# Redesigning a minibinder against a Deinococcus MobA-like protein, substitution by substitution

The target is a putative molybdopterin-guanine dinucleotide biosynthesis protein A from Deinococcus.

Target sequence: MTGVILAGGQSRRFGSDKALARLGGHTLLERVAASLDSCPQRLLLAPPGRYALPGWTVQAEARAGEGPLAALETALAWAAAQAGPGWVALSGVDYPLLTPAVWQVLAAAAGPGHLAAGFLGGGTDPEPLPALYHTALLPRVTAALDAGERRLRQPWLEEVGVWLDPLAAGLPPGTLADADTPADLAALERG

Starting design, a 64-residue minibinder: RRRRRRRKVLRARAEELDDGNVRIRVSYNGFEREGVASSSPSDRAALFHYFKSLLEARVEREER

Every structure and every verdict on binding below was computed by structure prediction; none was measured.

## The first strand and the helix

Trial 1 was R13N, in the binder's first strand. It was predicted to be deleterious, so the starting design remained the running best. R13 had made only light contact with the target's L120, T124 and D165, and N13 touched the same residues about as lightly, along with G123. Elsewhere, binder R11 gained packing on P126, while binder E56 lost its hydrogen bond to H114. Asparagine lacks arginine's positive charge, which may have mattered so close to the acidic D165.

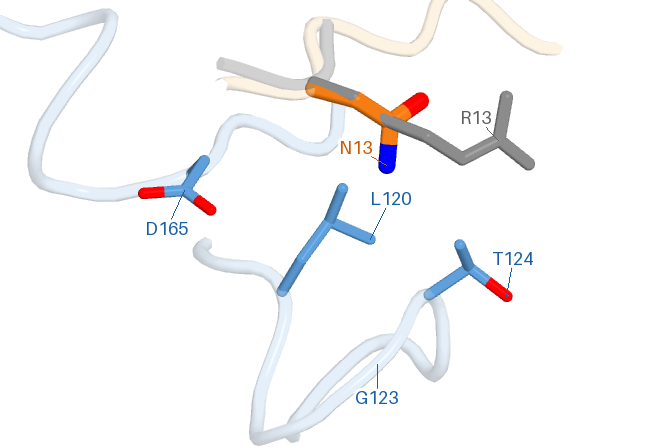
R13N on the binder's first strand, near target residues L120, G123, T124 and D165, with the old side chain in gray, the new one in orange and the target in blue. Only one of the repeated predictions is pictured each time, with dashes for its possible hydrogen bonds; the text goes by what most predictions agree on, which may be fewer bonds.

Trial 2 was K52Y, on the binder's helix. It was predicted to be strongly deleterious and was not kept. K52 had packed on the target's V162; with tyrosine there, the model could no longer place the binder convincingly. Tyrosine has neither lysine's positive charge nor its long, flexible chain, and that loss is a possible cause.

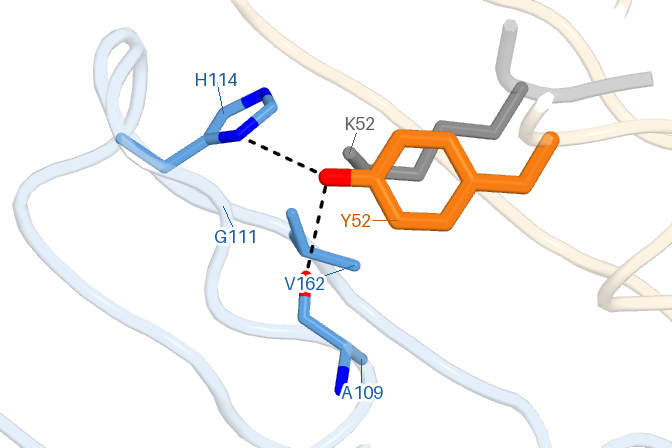
K52Y on the binder's helix, near target residues A109, G111, H114 and V162.

Trial 3 was H49F/E60A, both on the helix. The pair was predicted to be beneficial and became the new running best. H49 had packed on the target's A108 alone, whereas F49 packed on V105, A108 and A109. Phenylalanine is less polar than histidine, so it probably suits this nonpolar patch better. Residue 60 had no steady contact before or after, and binder A12 gained packing on L164. The contacts point towards H49F, but the two substitutions were never tested apart.

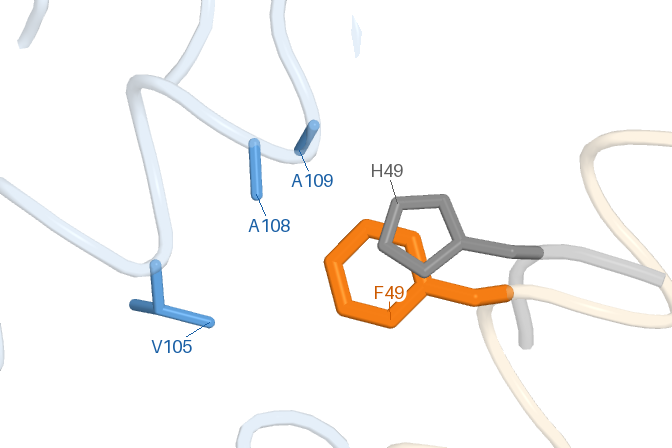
H49F on the binder's helix, near target residues V105, A108 and A109.

## The N-terminal loop and the helix

Trial 4 was K8R, in the loop before the first strand. It was predicted to be neutral, and K8 stayed. The lysine had lightly touched the target's H114, E159 and G161; in the variant, the backbone of R8 formed a hydrogen bond to H114. Both side chains are positively charged, which may be why the exchange made so little difference.

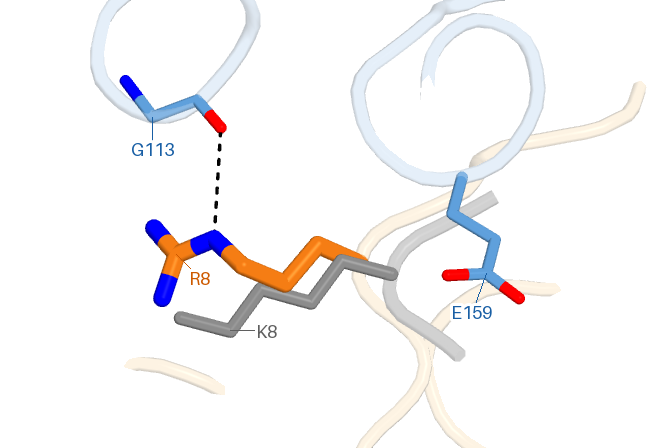
K8R in the binder's N-terminal loop, near target residues G113 and E159.

Trial 5 was F49Y/K52V, two neighbors on the helix. Together they were predicted to bind far more weakly, and neither was carried forward. In the running best, F49 covered V105, A108 and A109, while the K52 side chain hydrogen-bonded to the backbone of A109 and packed against that residue. The variant had no reliable placement on the target. Tyrosine adds a polar hydroxyl to a nonpolar patch, and valine cannot replace lysine's hydrogen bond. Either change could have done the damage, and the trial cannot separate them.

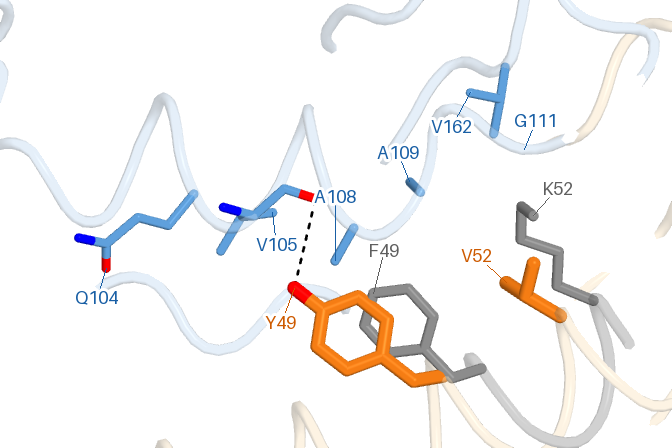
F49Y and K52V on the binder's helix, near target residues Q104, V105, A108, A109, G111 and V162.

Trial 6 was R7Y/K52Y, one substitution in the loop and one on the helix. The pair was predicted to be strongly deleterious, leaving the running best unchanged. Yet the contacts looked respectable: Y7, at a position that previously had no steady contact, packed on the target's E159 and V160, and Y52 kept the hydrogen bond to the A109 backbone while packing on A109 and H114. The contacts therefore do not explain the result. K52Y had also fared badly alone in the starting design, which makes it a suspect, though R7Y was not tested by itself.

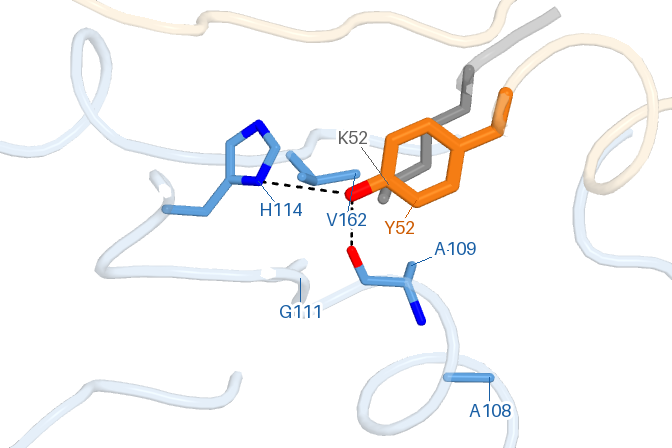
K52Y on the binder's helix, near target residues A108, A109, G111, H114 and V162.

## The start of the helix, the strand and the loop between

Trial 7 was P41D, at the start of the helix. It was predicted to bind more tightly and became the new running best. Both P41 and D41 packed on the target's G170, so the contacts offer little explanation. Aspartate does bring a negative charge and polarity that proline lacks, but how that might help remains open.

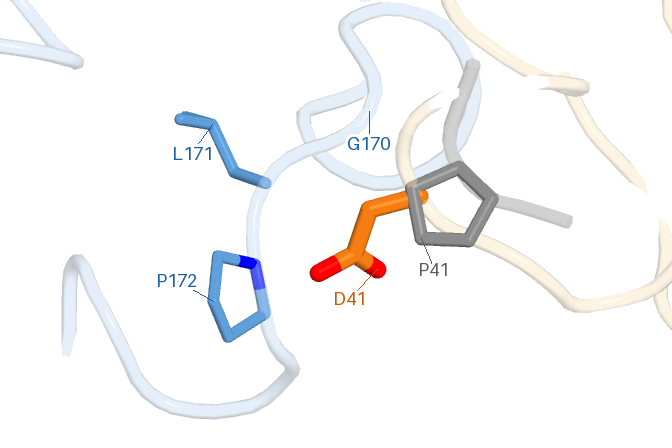
P41D at the start of the binder's helix, near target residues G170, L171 and P172.

Trial 8 was A14G, in the first strand. It was predicted to be neutral, and alanine was retained. A14 had packed on the target's D165, L167 and A168. Glycine has no side chain to do that, but its backbone formed a hydrogen bond to D165. Binder E16 also lost its packing on L167. The new hydrogen bond may have roughly offset the lost packing.

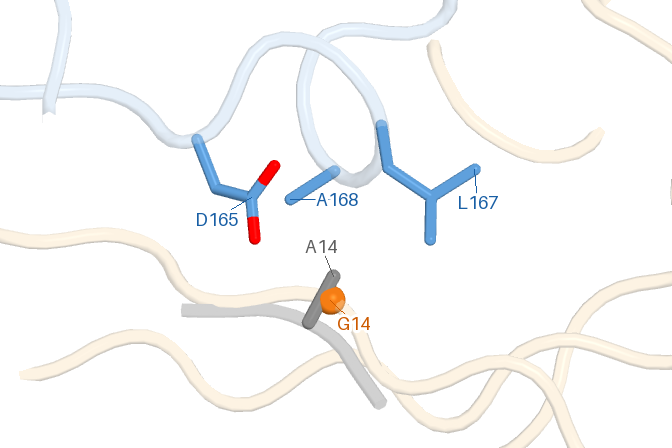
A14G on the binder's first strand, near target residues D165, L167 and A168.

Trial 9 was S39N, in the loop leading into the helix. This too was predicted to be neutral, and the running best stood. Neither serine nor asparagine made steady contact with the target, and both are small, polar and uncharged, so a small effect is unsurprising. The one recorded change was at binder R44, which lost its packing on G170.

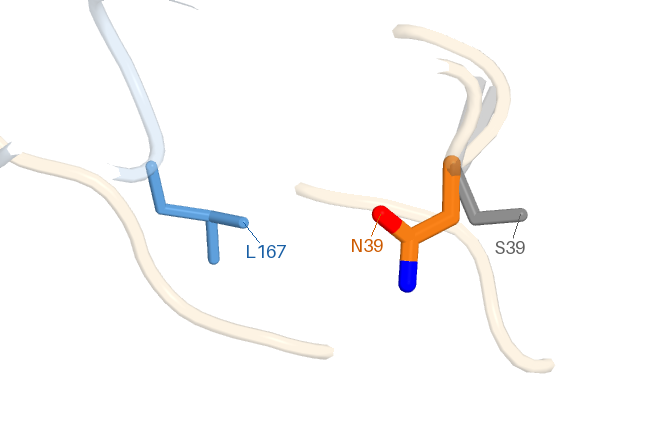
S39N in the loop before the binder's helix, near target residue L167.

## The helix face, the loop and the strand

Trial 10 was A45W/F48W, both on the helix. The pair was predicted to be strongly deleterious and was dropped. A45 had lightly touched the target's A168, A169 and G170, while F48 had packed on A109 and L164. With two tryptophans, the model found no dependable position for the binder. Both substitutions add bulk, perhaps more than this close-packed surface can accommodate, but the trial does not show which one was at fault.

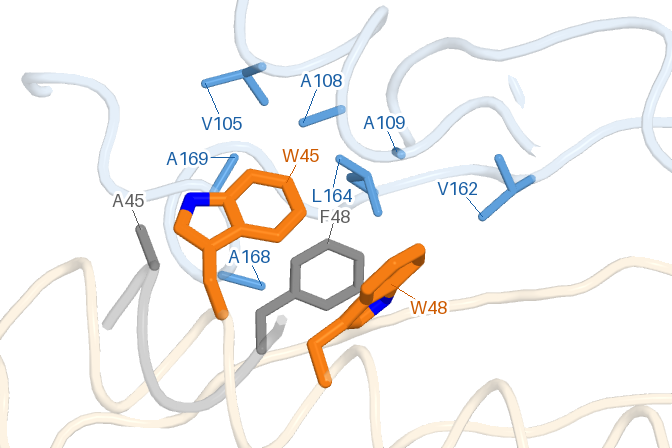
A45W and F48W on the binder's helix, near target residues V105, A108, A109, V162, L164, A168 and A169.

Trial 11 was R5E, near the start of the N-terminal loop. It was predicted to be neutral despite reversing the charge, and R5 was kept. In the starting design R5 had formed a salt bridge with the target's E159, but in the running best it had no steady contact, and neither did E5. A side chain that is not engaged with the target can probably change charge at little cost.

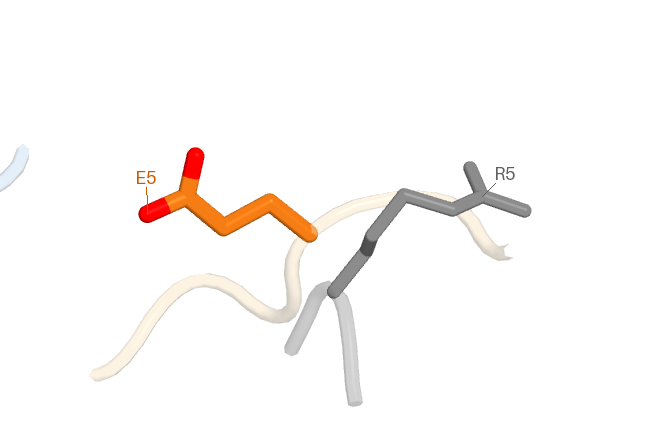
R5E in the binder's N-terminal loop, with no target residue close enough to be drawn.

Trial 12 was L10W/R13K, both in the first strand. The pair was predicted to bind far more weakly, and the running best did not change. L10 had paired backbone to backbone with the target's G161 and W163 and packed on V162; R13 had packed on T124. The variant gave no trustworthy placement. R13K preserves the positive charge, whereas L10W adds considerable bulk beside the paired strands, so the tryptophan is the likelier problem, though this was not isolated.

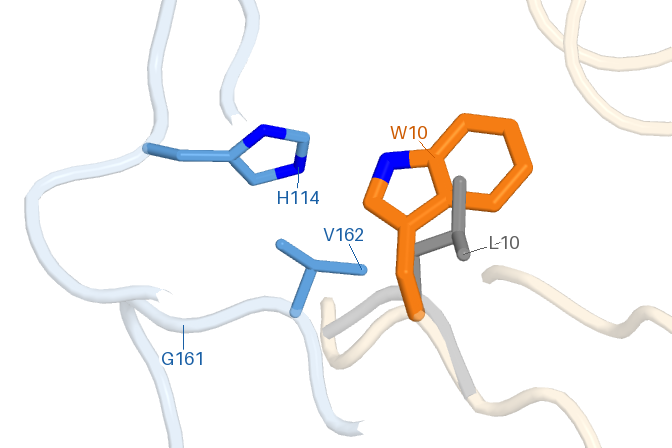
L10W on the binder's first strand, near target residues H114, G161 and V162.

Trial 13 was V9K/F48G, one substitution just before the strand and one on the helix. The pair was predicted to be strongly deleterious and was not adopted. V9 had packed on the target's E159, and F48 on A109 and L164. Again the model could not settle the binder on its site. Glycine removes the whole aromatic side chain from a nonpolar contact, a plausible cause, but V9K may have contributed.

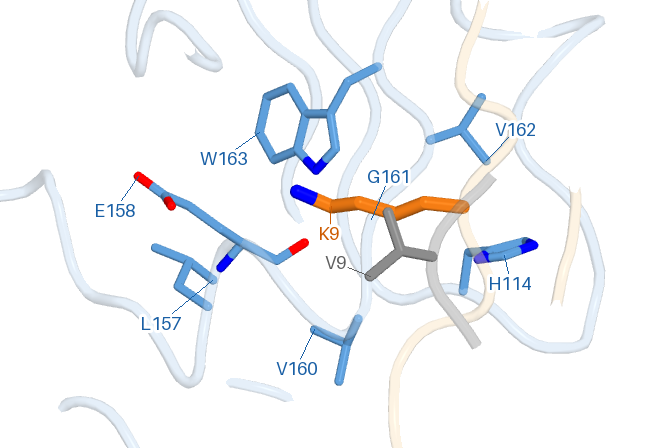
V9K in the binder's N-terminal loop, laid onto the earlier design's pose, near target residues H114, L157, E158, V160, G161, V162 and W163.

## The helix and the end of the first strand

Trial 14 was A45R, on the helix. It was predicted to be neutral, so A45 remained. The contacts nevertheless changed considerably: R45 packed on the target's V105, A169 and G170, and its side chain hydrogen-bonded to the backbone of A169 and G170. Meanwhile, binder R11 lost its hydrogen bond to the backbone of T124. That loss may have offset part of the gain, but the contacts do not settle the matter.

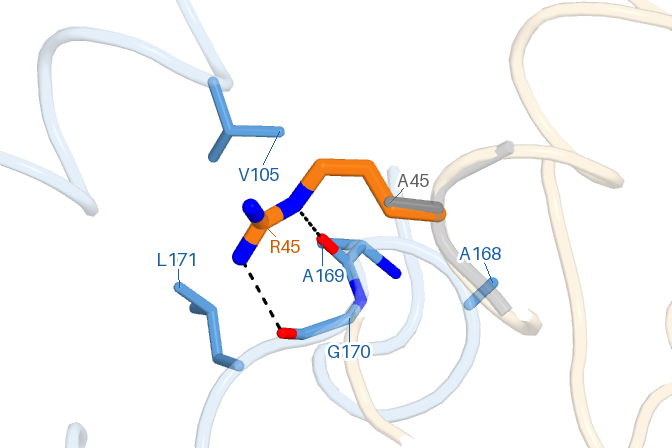
A45R on the binder's helix, near target residues V105, A168, A169, G170 and L171.

Trial 15 was E16I, towards the end of the first strand. It was predicted to be beneficial and became the new running best. Both E16 and I16 packed on the target's L167, but isoleucine is nonpolar and glutamate is charged, so isoleucine is probably the better partner for leucine. The backbone of binder A14 also gained a hydrogen bond to D165.

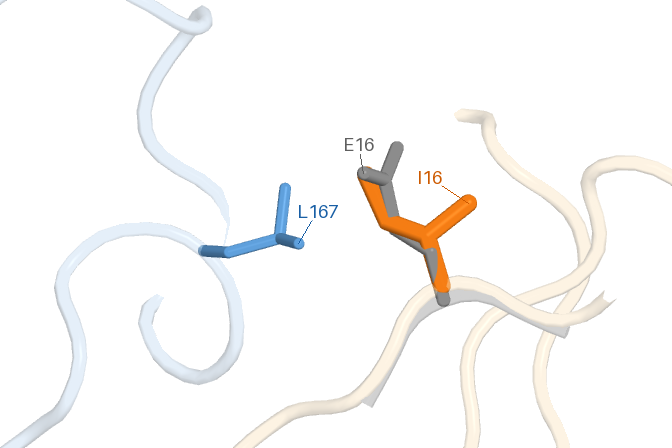
E16I on the binder's first strand, near target residue L167.

Trial 16 was A45F/F49M, both on the helix. The pair was predicted to be deleterious, and the running best was retained. F45 gained packing on the target's V105, A108 and A169, but M49 kept only A108 of the three residues F49 had covered. Binder R7 lost its salt bridge with E159, and A14 its backbone hydrogen bond to D165. Methionine is not aromatic and may fill the patch less well, though the two substitutions cannot be judged separately.

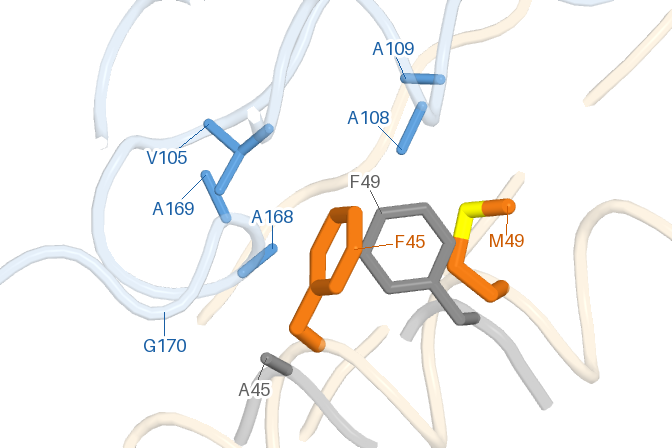
A45F and F49M on the binder's helix, near target residues V105, A108, A109, A168, A169 and G170.

The overall best was therefore the design from trial 15, carrying H49F, E60A, P41D and E16I. It was predicted to bind far more tightly than the starting design, with a confidently modelled interface.

Final design: RRRRRRRKVLRARAEILDDGNVRIRVSYNGFEREGVASSSDSDRAALFFYFKSLLEARVAREER

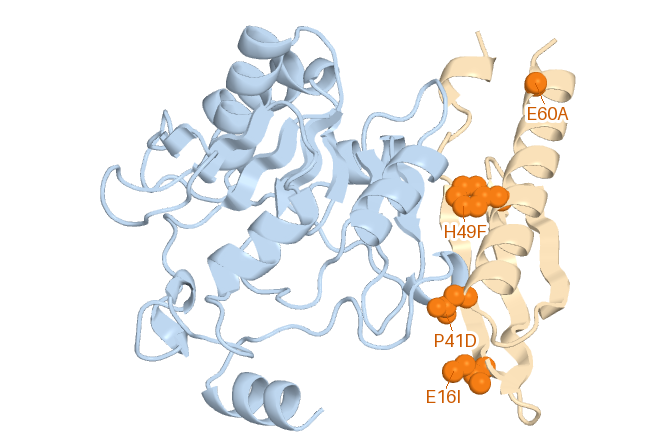
The whole final complex, with the target in pale blue, the binder in pale orange and the side chains that differ from the start as orange spheres.

## What this target wants from a binder

The predictions favor a binder that joins a strand edge and lays a nonpolar helix face beside it. On the first strand, L10 and A12 pair through their backbones with the target's G161, W163 and D165. Leucine suits position 10, where tryptophan appeared only in a failed pair. Position 13 favors arginine over asparagine; lysine remains unresolved. Position 14 accepts alanine or glycine, and position 16 favors nonpolar isoleucine over charged glutamate against L167.

On the helix, phenylalanine is favored at 48 and 49, facing V105, A108, A109 and L164. Tryptophan and glycine at 48, and tyrosine and methionine at 49, all appeared in losing pairs, so their individual effects are uncertain. Position 52 favors lysine: tyrosine failed alone and in a pair, and valine failed in a pair. Position 45 gained nothing from a larger side chain: arginine was neutral, and phenylalanine and tryptophan came in losing pairs. Aspartate is favored over proline at 41, for reasons the contacts leave unclear.

In the N-terminal loop, R7 can form a salt bridge with E159, and V9 packs on the same residue. Position 8 accepts either lysine or arginine, while positions 5 and 39 tolerated the changes tried. The main things to avoid are replacing K52, putting polar or charged groups against the nonpolar patches, and adding bulk where the binder already packs closely.